# Designing a minibinder for adenylate kinase

The target is adenylate kinase from Streptococcus pneumoniae.

Target sequence: MNLLIMGLPGAGKGTQAAKIVEQFHVAHISTGDMFRAAMANQTEMGVLAKSYIDKGELVPDEVTNGIVKERLSQDDIKETGFLLDGYPRTIEQAHALDKTLAELGIELEGIINIEVNPDSLLERLSGRIIHRVTGETFHKVFNPPVDYKEEDYYQREDDKPETVKRRLDVNIAQGEPIIAHYRAKGLVHDIEGNQDINDVFSDIEKVLTNLK

Starting binder sequence: MTIKEFVKRLKDNYDYLKEEYGVFEIESALDMIAEMSENLKSLDDVYIILHMFGLDEVFDEIR

In silico complex, binder last:
Amino acid sequence: MNLLIMGLPGAGKGTQAAKIVEQFHVAHISTGDMFRAAMANQTEMGVLAKSYIDKGELVPDEVTNGIVKERLSQDDIKETGFLLDGYPRTIEQAHALDKTLAELGIELEGIINIEVNPDSLLERLSGRIIHRVTGETFHKVFNPPVDYKEEDYYQREDDKPETVKRRLDVNIAQGEPIIAHYRAKGLVHDIEGNQDINDVFSDIEKVLTNLK
Amino acid sequence: MTIKEFVKRLKDNYDYLKEEYGVFEIESALDMIAEMSENLKSLDDVYIILHMFGLDEVFDEIR
């Protein structure tokens, strides 16, 4: 089973990815893990990626795409399938992925797109509070302190709603062309992410069971 | 902010970050930062690592 997982920051994508891997036994392929493995094994693209990092430079998309191809060419993928996480992140990377999959004779069976209303994400991402005395971190909604007194807590400037909203708007604009690309292919399965973690996974499980 | 201070903040928020951005990404990013720690010269180098993991938002939130 060959899958992508997508979702905005704070949508719970990472939690659901872990549950998918555990239950469906697919290989979890994250961008960072691909880079680490390629560099540790000193592959052609891994050596090249390390040279950019050693110079204090971002790794070019050509190198990133090459590392993805190296990973997807490995024999374990044929046995387990995969869940690709954190890639593609641009429309150009999406086109490169399509080409790589075609060259390797791999069919992508679906994209799990975890959707959360942007206003709900704003609440999740801007809810962090810190106790002024102990430094303990809580969340106004998801991990509230037991005996909450507003004067005992503060919020960092970067967690304030205005800053969080601006970051969300950028991420929505970046992700929209990628989702549209795969939606045009009929591969996207939209999952309501504003639910209890187990209910979100129950919806994902239904989709994945029907793909088999 | 120093790299040491950044890493401490990241670890102090570890459970929250894993839930929001992913267990695999956060753990692997921390491991890579630790493995490369002697070669990291500034927060710009830490950003490059986090960017590779798709964790640009984590860098902004912690810095």
């Amino acid at each position: 089973m060959n899958l992508l997982i997508m979702g905005l920051p704070g949508a719970g994508k990472g939690t659901q990815a872990a549950k998918i891997v555990e239950q469906f036994h697919v290989a979890h392929i994250s961008t960072g893990d691909m880079f680490r493995a390629a560099m540790a094994n000193q592959t052609e693209m891994g050596v090249l990626a390390k040279s950019y990092i050693d110079k204090g430079e971002l790794v070019p998309d050509e190198v990133t795409n090459g590392i993805v191809k190296e990973r997807l060419s490995q024999d374990d993928i044929k046995e387990t399938g995969f869940l690709l996480d954190g890639y593609p992140r641009t429309i150009e990377q999406a086109h490169a992925l399509d080409k790589t999959l075609a060259e390797l004779g791999i069919e992508l069976e679906g994209i799990i797109n975890i959707e959360v209303n942007p206003d709900s994400l704003l609440e999740r991402l801007s809810g962090r509070i810190i106790h002024r005395v102990t430094g303990e971190t809580f969340h106004k909604v998801f991990n509230p302190p037991v005996d909450y007194k507003e004067e005992d807590y503060y919020q960092r400037e970067d967690d304030k709603p205005e800053t969080v909203k601006r970051r969300l708007d950028v991420n929505i604009a970046q992700g929209e062309p990628i989702i549209a690309h795969y939606r045009a292919k009929g591969l996207v399965h939209d999952i309501e992410g504003n639910q209890d973690i187990n209910d979100v996974f129950s919806d994902i499980e239904k989709v994945l069971t029907n793909l088999k | 902010m120093t790299i040491k201070e950044f890493v401490k903040r990241l670890k102090d928020n570890y459970d929250y970050l894993k839930e929001e951005y992913g267990v695999f990404e956060i753990e692997s990013a921390l491991d890579m930062i630790a493995e490369m720690s002697e070669n990291l010269k500034s927060l710009d180098d830490v950003y490059i690592i986090l960017h590779m993991f798709g964790l640009d938002e984590v860098f902004d939130e912690i810095r």

All structures and outcomes here are computed predictions, judged at the binding interface, rather than measurements.

## 1. I48→E

The binder's I48, in helix 3, rests against target G56 and E57. Is I48→E predicted to be favourable for binding?

No, it is strongly unfavourable, and the variant cannot be placed on the target with confidence. A negative charge probably suits neither this greasy contact nor the neighbouring target E57.

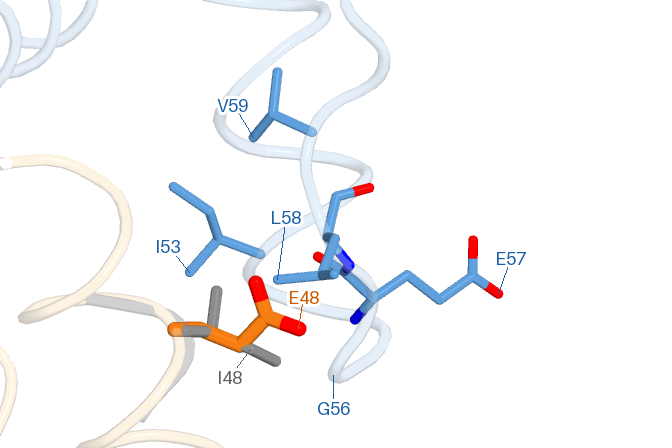
I48→E laid onto the earlier pose near target G56 and E57, with the old side chain grey, the new one orange and target residues blue. These views use one predicted model apiece and draw its polar contacts as dashes; some don't hold up in repeat predictions, and the text doesn't count them.

## 2. F53→I

Also in helix 3, binder F53 lies against target G32 and R36. Is predicted binding better after F53→I, or not?

Better, yes, and this becomes the running best. The isoleucine meets target T31 and G32, with a backbone hydrogen bond to T31. The binder shifts, bringing its Y16 against target R128, T137 and R156. A smaller side chain may let it settle more comfortably.

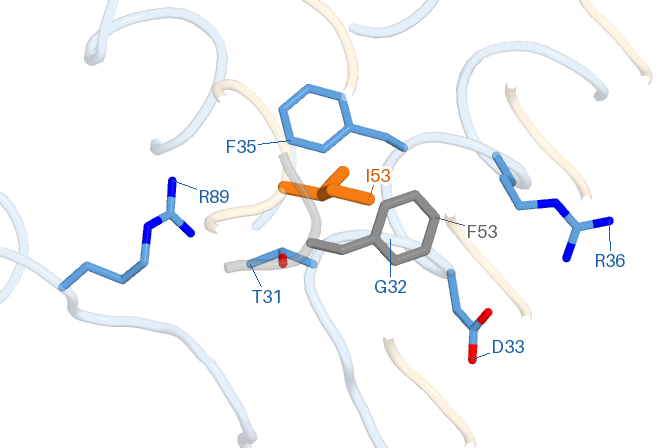
F53→I beside target T31, G32 and R36.

## 3. E61→M

In helix 4, binder E61 forms salt bridges with target R156 and R167 but also touches D158. Does E61→M gain or lose predicted affinity?

It gains, and the change is kept. Methionine lies along target D158 and R167, with a backbone hydrogen bond to R156. Removing a negative charge beside D158 may be worth more than the lost salt bridges.

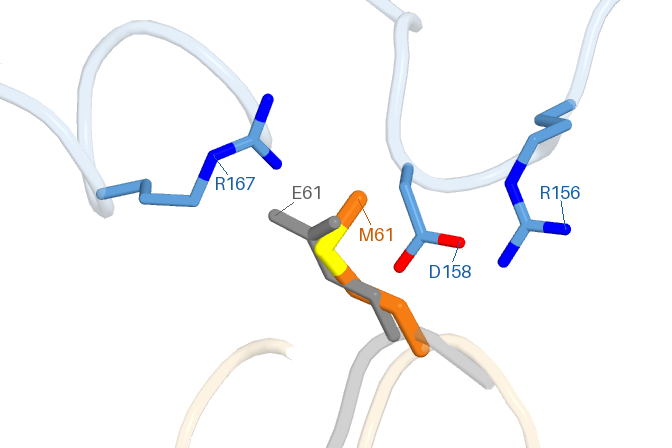
E61→M among target R156, D158 and R167.

## 4. N13→E

Binder N13, in helix 1, hydrogen-bonds to target R156. Would you expect N13→E to favour binding?

No, the prediction is unfavourable. The glutamate pairs with target R128, but the bond to R156 goes, and binder Y16 loses contacts with R128 and I130. The new salt bridge apparently fails to repay those losses.

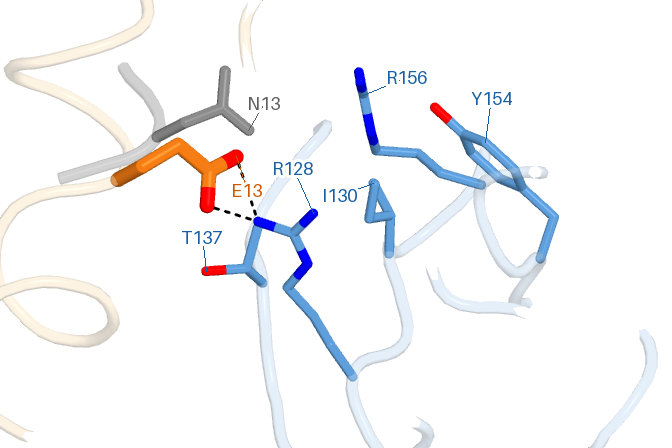
N13→E near target R128 and R156.

## 5. M52→A

From helix 3, binder M52 reaches target F35, I53 and V59, with a backbone hydrogen bond to R89. Does M52→A improve modelled binding, or not?

It does not; binding is predicted to be worse. Alanine retains only the contact with target F35, and is probably too short to fill this hydrophobic patch.

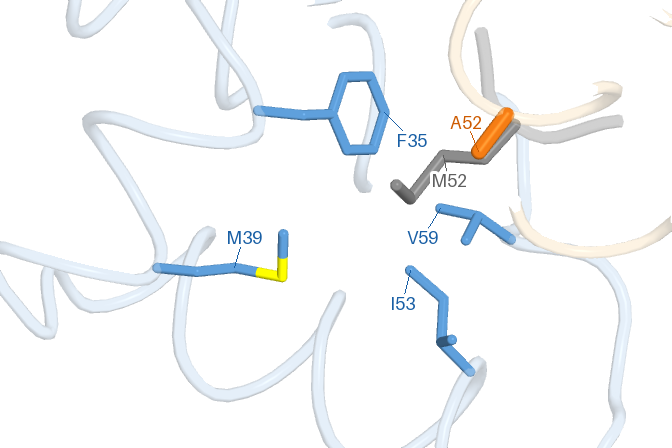
M52→A facing target F35, I53 and V59.

## 6. D12→N, M36→Y and E57→Y

Binder D12 in helix 1 grazes target G135, and M36 in helix 2 contacts target M39 and I53. Binder E57 in helix 4 touches target R167 and hydrogen-bonds to N171. With D12→N, M36→Y and E57→Y together, does predicted affinity rise or fall?

It falls sharply, and the pose moves. The asparagine finds no lasting partner, binder Y36 exchanges target I53 for K50, and binder Y57 turns to target P9 and L125. The rings may be hard to accommodate, but no single change can be blamed.

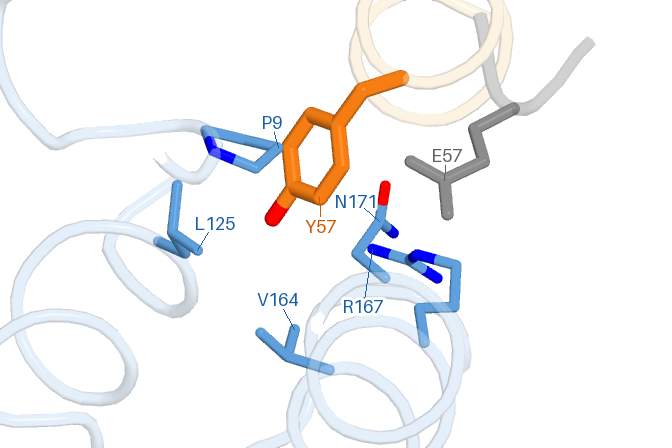
E57→Y among target P9, L125, R167 and N171.

## 7. I53→Y

The binder's I53 sits against target G32. Is I53→Y a favourable change in the model?

No, it is highly unfavourable. Tyrosine contacts target G32 and D33, the binder shifts, and its N13 and Y16 lose hydrogen bonds. Since phenylalanine also fares worse than isoleucine, this spot seems to prefer a compact side chain to a ring.

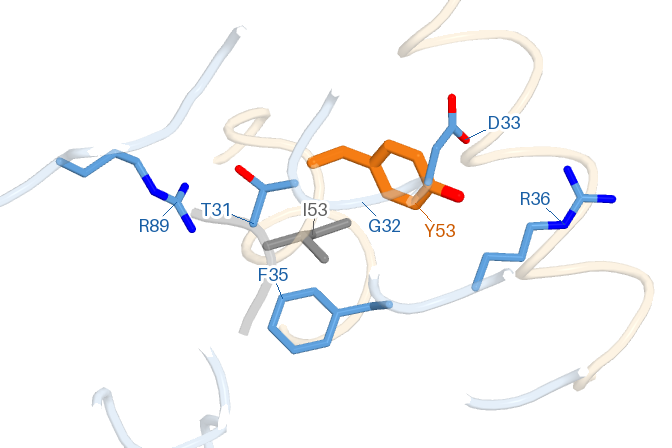
I53→Y beside target G32 and D33.

## 8. M61→Q

Binder M61 touches target D158 and R167, and its backbone bonds to R156. Is computed binding better after M61→Q, or not?

Not better, but about the same, so methionine stays. Glutamine keeps only the contact with target D158. Both residues are uncharged, which supports the idea that the earlier gain comes from removing the acid.

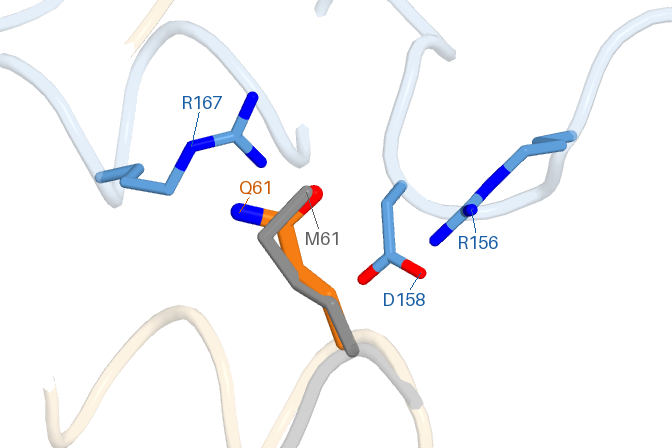
M61→Q near target R156, D158 and R167.

## 9. D31→E and I48→T

In helix 2, binder D31 forms a salt bridge with target R36. Binder I48 covers target I53, G56, E57 and L58. Do D31→E and I48→T gain or lose predicted affinity against the running best?

They lose a great deal. Glutamate preserves the salt bridge, whereas threonine no longer reaches target G56 or L58. The smaller, more polar residue at 48 is the likelier cause, though it is not tested alone.

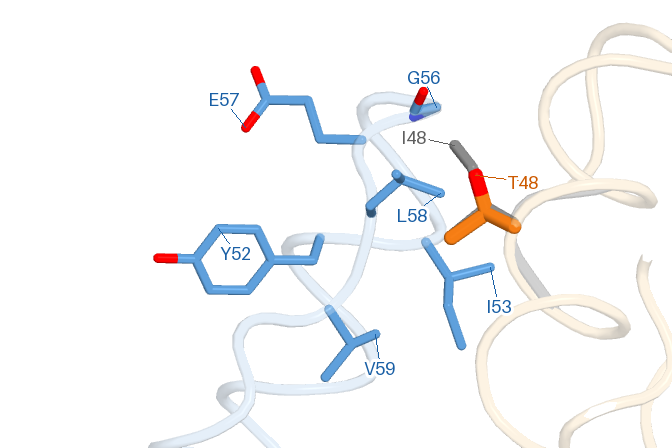
I48→T against target I53, G56, E57 and L58.

## 10. E57→M

Binder E57 lies against target R167 and hydrogen-bonds to N171. Could you say whether E57→M is predicted to help binding?

It is predicted to hurt. Methionine touches target P9 and R167 but gives up the bond to N171, and binder N13 and Y16 lose hydrogen bonds too. Tyrosine also drops the N171 bond, suggesting that extra packing is a poor substitute for the acid here.

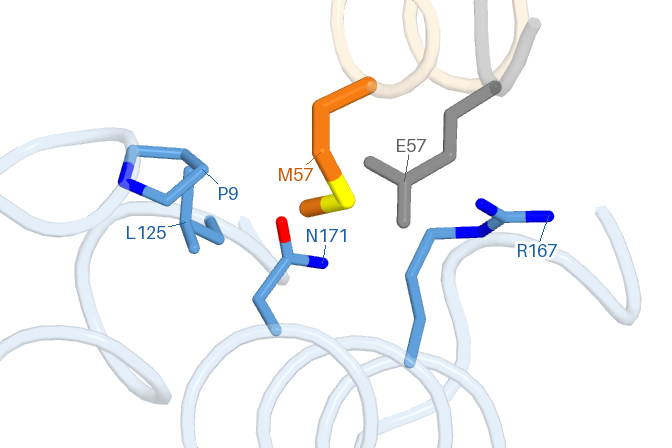
E57→M near target P9, R167 and N171.

## 11. E25→M

Binder E25, in helix 2, sits close to the like charge of target D85. Is the binder expected to hold better after E25→M, or not?

No, it is expected to hold less well. Methionine removes the repulsion and contacts target S30, but the pose shifts, and binder N13 and Y16 lose their bonds to target R156 and R128. That rearrangement may cost more than the relief is worth.

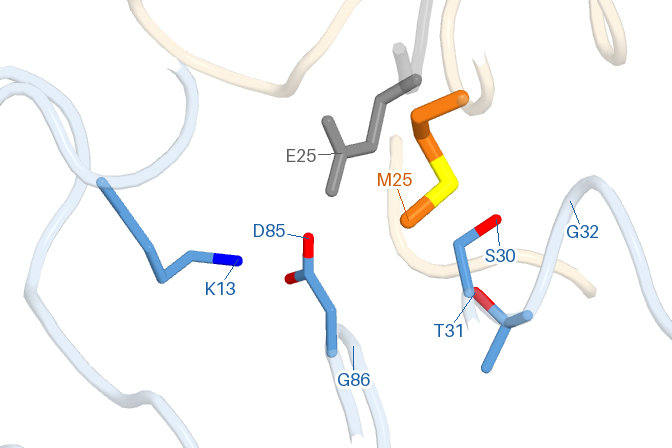
E25→M near target S30 and D85.

## 12. M32→Y

Binder M32, in helix 2, nestles against target G32, R36 and M39. Does M32→Y gain or lose modelled affinity?

It loses heavily. Tyrosine keeps target R36 and M39 but not G32, and binder Y16 loses contacts further away. A rigid ring may fit poorly against this target helix, although the contacts alone do not explain so large a drop.

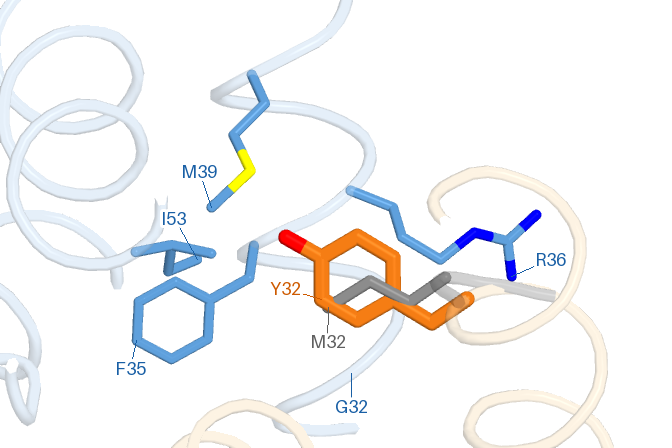
M32→Y beside target G32, R36 and M39.

## 13. D31→E, M32→I and M61→R

Binder D31 pairs with target R36, binder M32 touches target G32, R36 and M39, and binder M61 meets target R156, D158 and R167. Are D31→E, M32→I and M61→R together predicted to be favourable?

Yes, and all three enter the running best. Binder E31 keeps the salt bridge, and binder I32 keeps target R36 and M39. Binder R61 adds salt bridges to target D158 and D159, despite lying near R128, R156 and R167. Those pairings are a plausible source of the gain, but the credit belongs to the set.

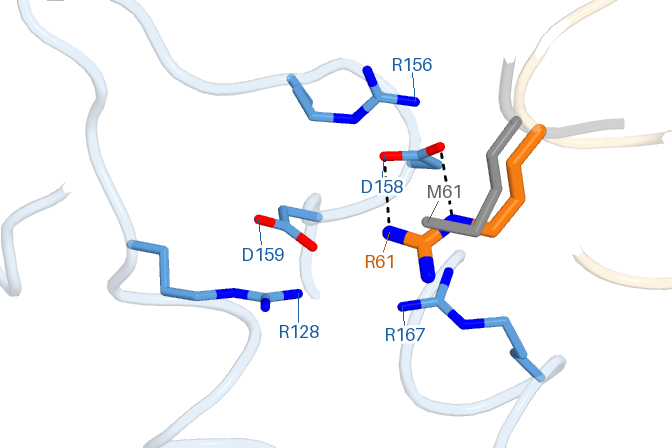
M61→R among target R128, R156, D158, D159 and R167.

## 14. I32→P, D45→G and G54→R

Binder I32 contacts target R36 and M39. Binder D45 in helix 3 brushes target I53 and G56, and binder G54, in a loop, just reaches target R89. Is predicted binding better after I32→P, D45→G and G54→R, or not?

It is far worse. The proline meets target G32, D33 and R36, the glycine hardly engages, and the arginine touches target R89 and pairs with target D61. Binder E25 and S28 lose hydrogen bonds to the target backbone. Proline and glycine both tend to destabilise helices, which may contribute, but their effects are not separated.

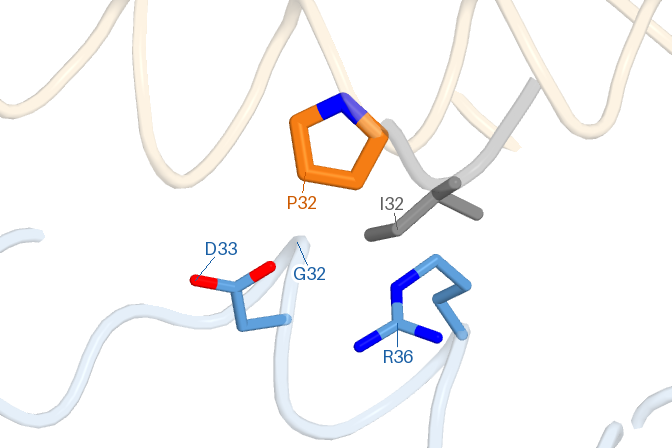
I32→P near target G32, D33 and R36, with the old binder laid onto the new pose.

## 15. R61→I

Binder R61 forms salt bridges with target D158 and D159, lies along R167 and bonds to R156 through its backbone. Does R61→I raise or lower computed affinity?

It lowers it. Isoleucine retains only the backbone bond. This site seems to reward a long side chain that reaches the target's aspartates without bringing a negative charge.

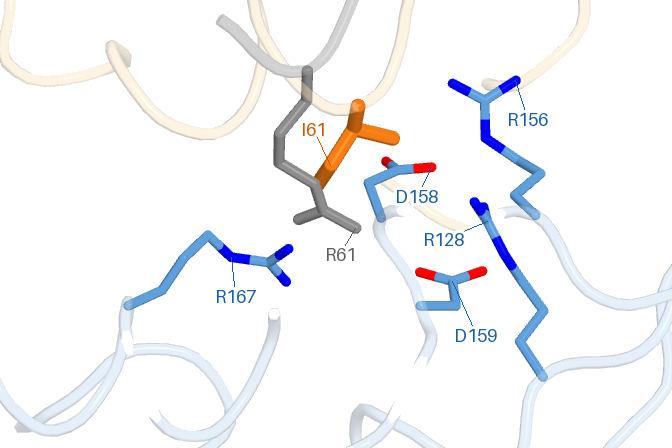
R61→I near target R156, D158, D159 and R167.

## 16. N13→L and I48→V

Binder N13 hydrogen-bonds to target R156, while binder I48 spans target I53, G56, E57 and L58. Does the model find N13→L with I48→V favourable?

No, it finds them very unfavourable. Valine keeps the same partners, but leucine has no stable contact, the pose moves, and binder Y16 leaves target R128 and I130. The lost hydrogen bond, a looser fit at 48, or both could be responsible.

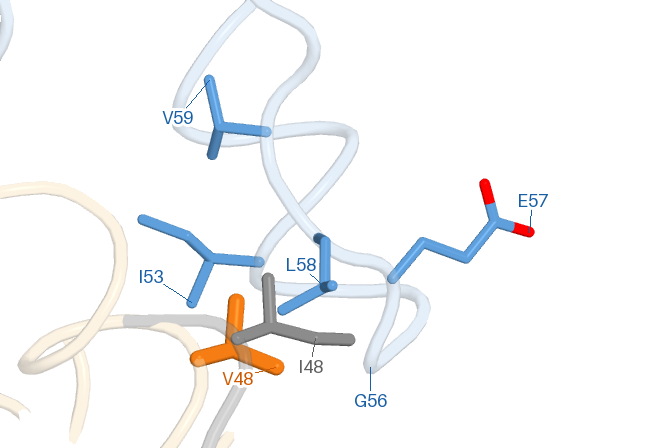
I48→V against target I53, G56, E57 and L58.

## 17. Y16→K and F24→K

In helix 1, binder Y16 hydrogen-bonds to target R128 and D159 and touches I130 and R156. In helix 2, binder F24 leans on target H28. Is predicted binding better after Y16→K and F24→K, or not?

Better, yes, and both are kept. Binder K16 forms salt bridges with target D158 and D159 and still touches R128, though it sits near the positive R156. Binder K24 contacts target H28 and S30 and hydrogen-bonds to the H28 backbone. Both add plausible polar interactions, and either or both may account for the gain.

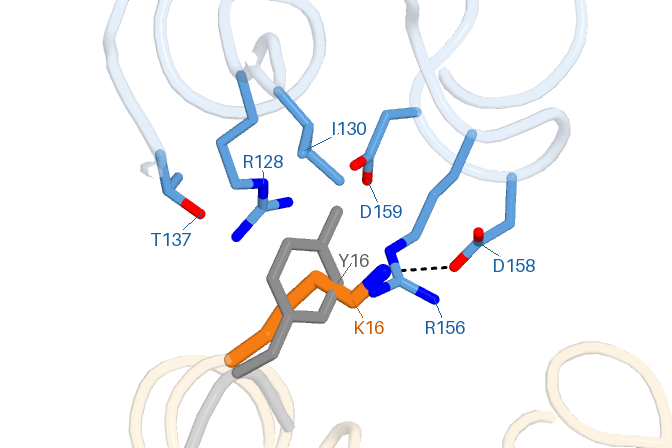
Y16→K among target R128, R156, D158 and D159.

## The resulting design

The best design overall is variant 17, carrying Y16→K, F24→K, D31→E, M32→I, F53→I and E61→R. Its interface is modelled with confidence, and it is predicted to bind far better than the starting binder.

Final binder sequence: MTIKEFVKRLKDNYDKLKEEYGVKEIESALEIIAEMSENLKSLDDVYIILHMIGLDEVFDRIR

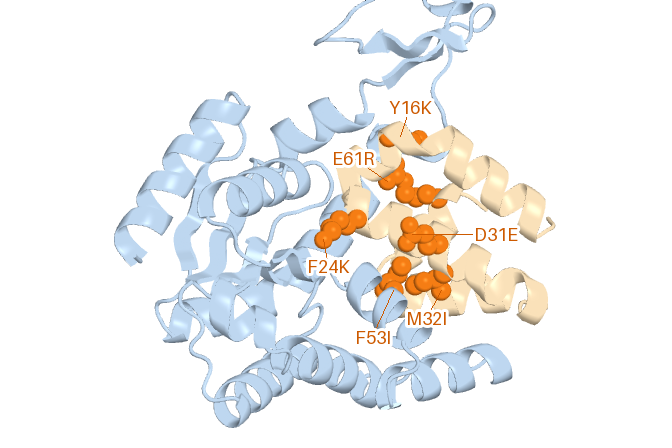
The final complex, with the target pale blue, the binder pale orange and side chains that differ from the start as orange spheres.

## What this target wants

The predictions favour a hydrophobic centre on binder helix 3: isoleucine at 48 against the target stretch from I53 to L58, a long methionine at 52 reaching target F35 and V59, and a compact isoleucine at 53 beside target G32. Binder I32 and M36 extend this surface over target M39.

Around it, they favour well-matched polar groups. Long, positive side chains at binder 16 and 61 face target D158, and lysine at 24 reaches the backbone of target H28, though these arrive in combined changes. An acid at binder 31 pairs with target R36, glutamates suit binder 25 and 57, and asparagine fares best of the residues tried at 13.

The predictions argue against rings at binder 32 and 53, a shortened side chain at 52, and an acid at 48 or 61. Smaller residues at 48 and helix-disrupting ones at 32 and 45 also appear risky, though they are tested only alongside other changes.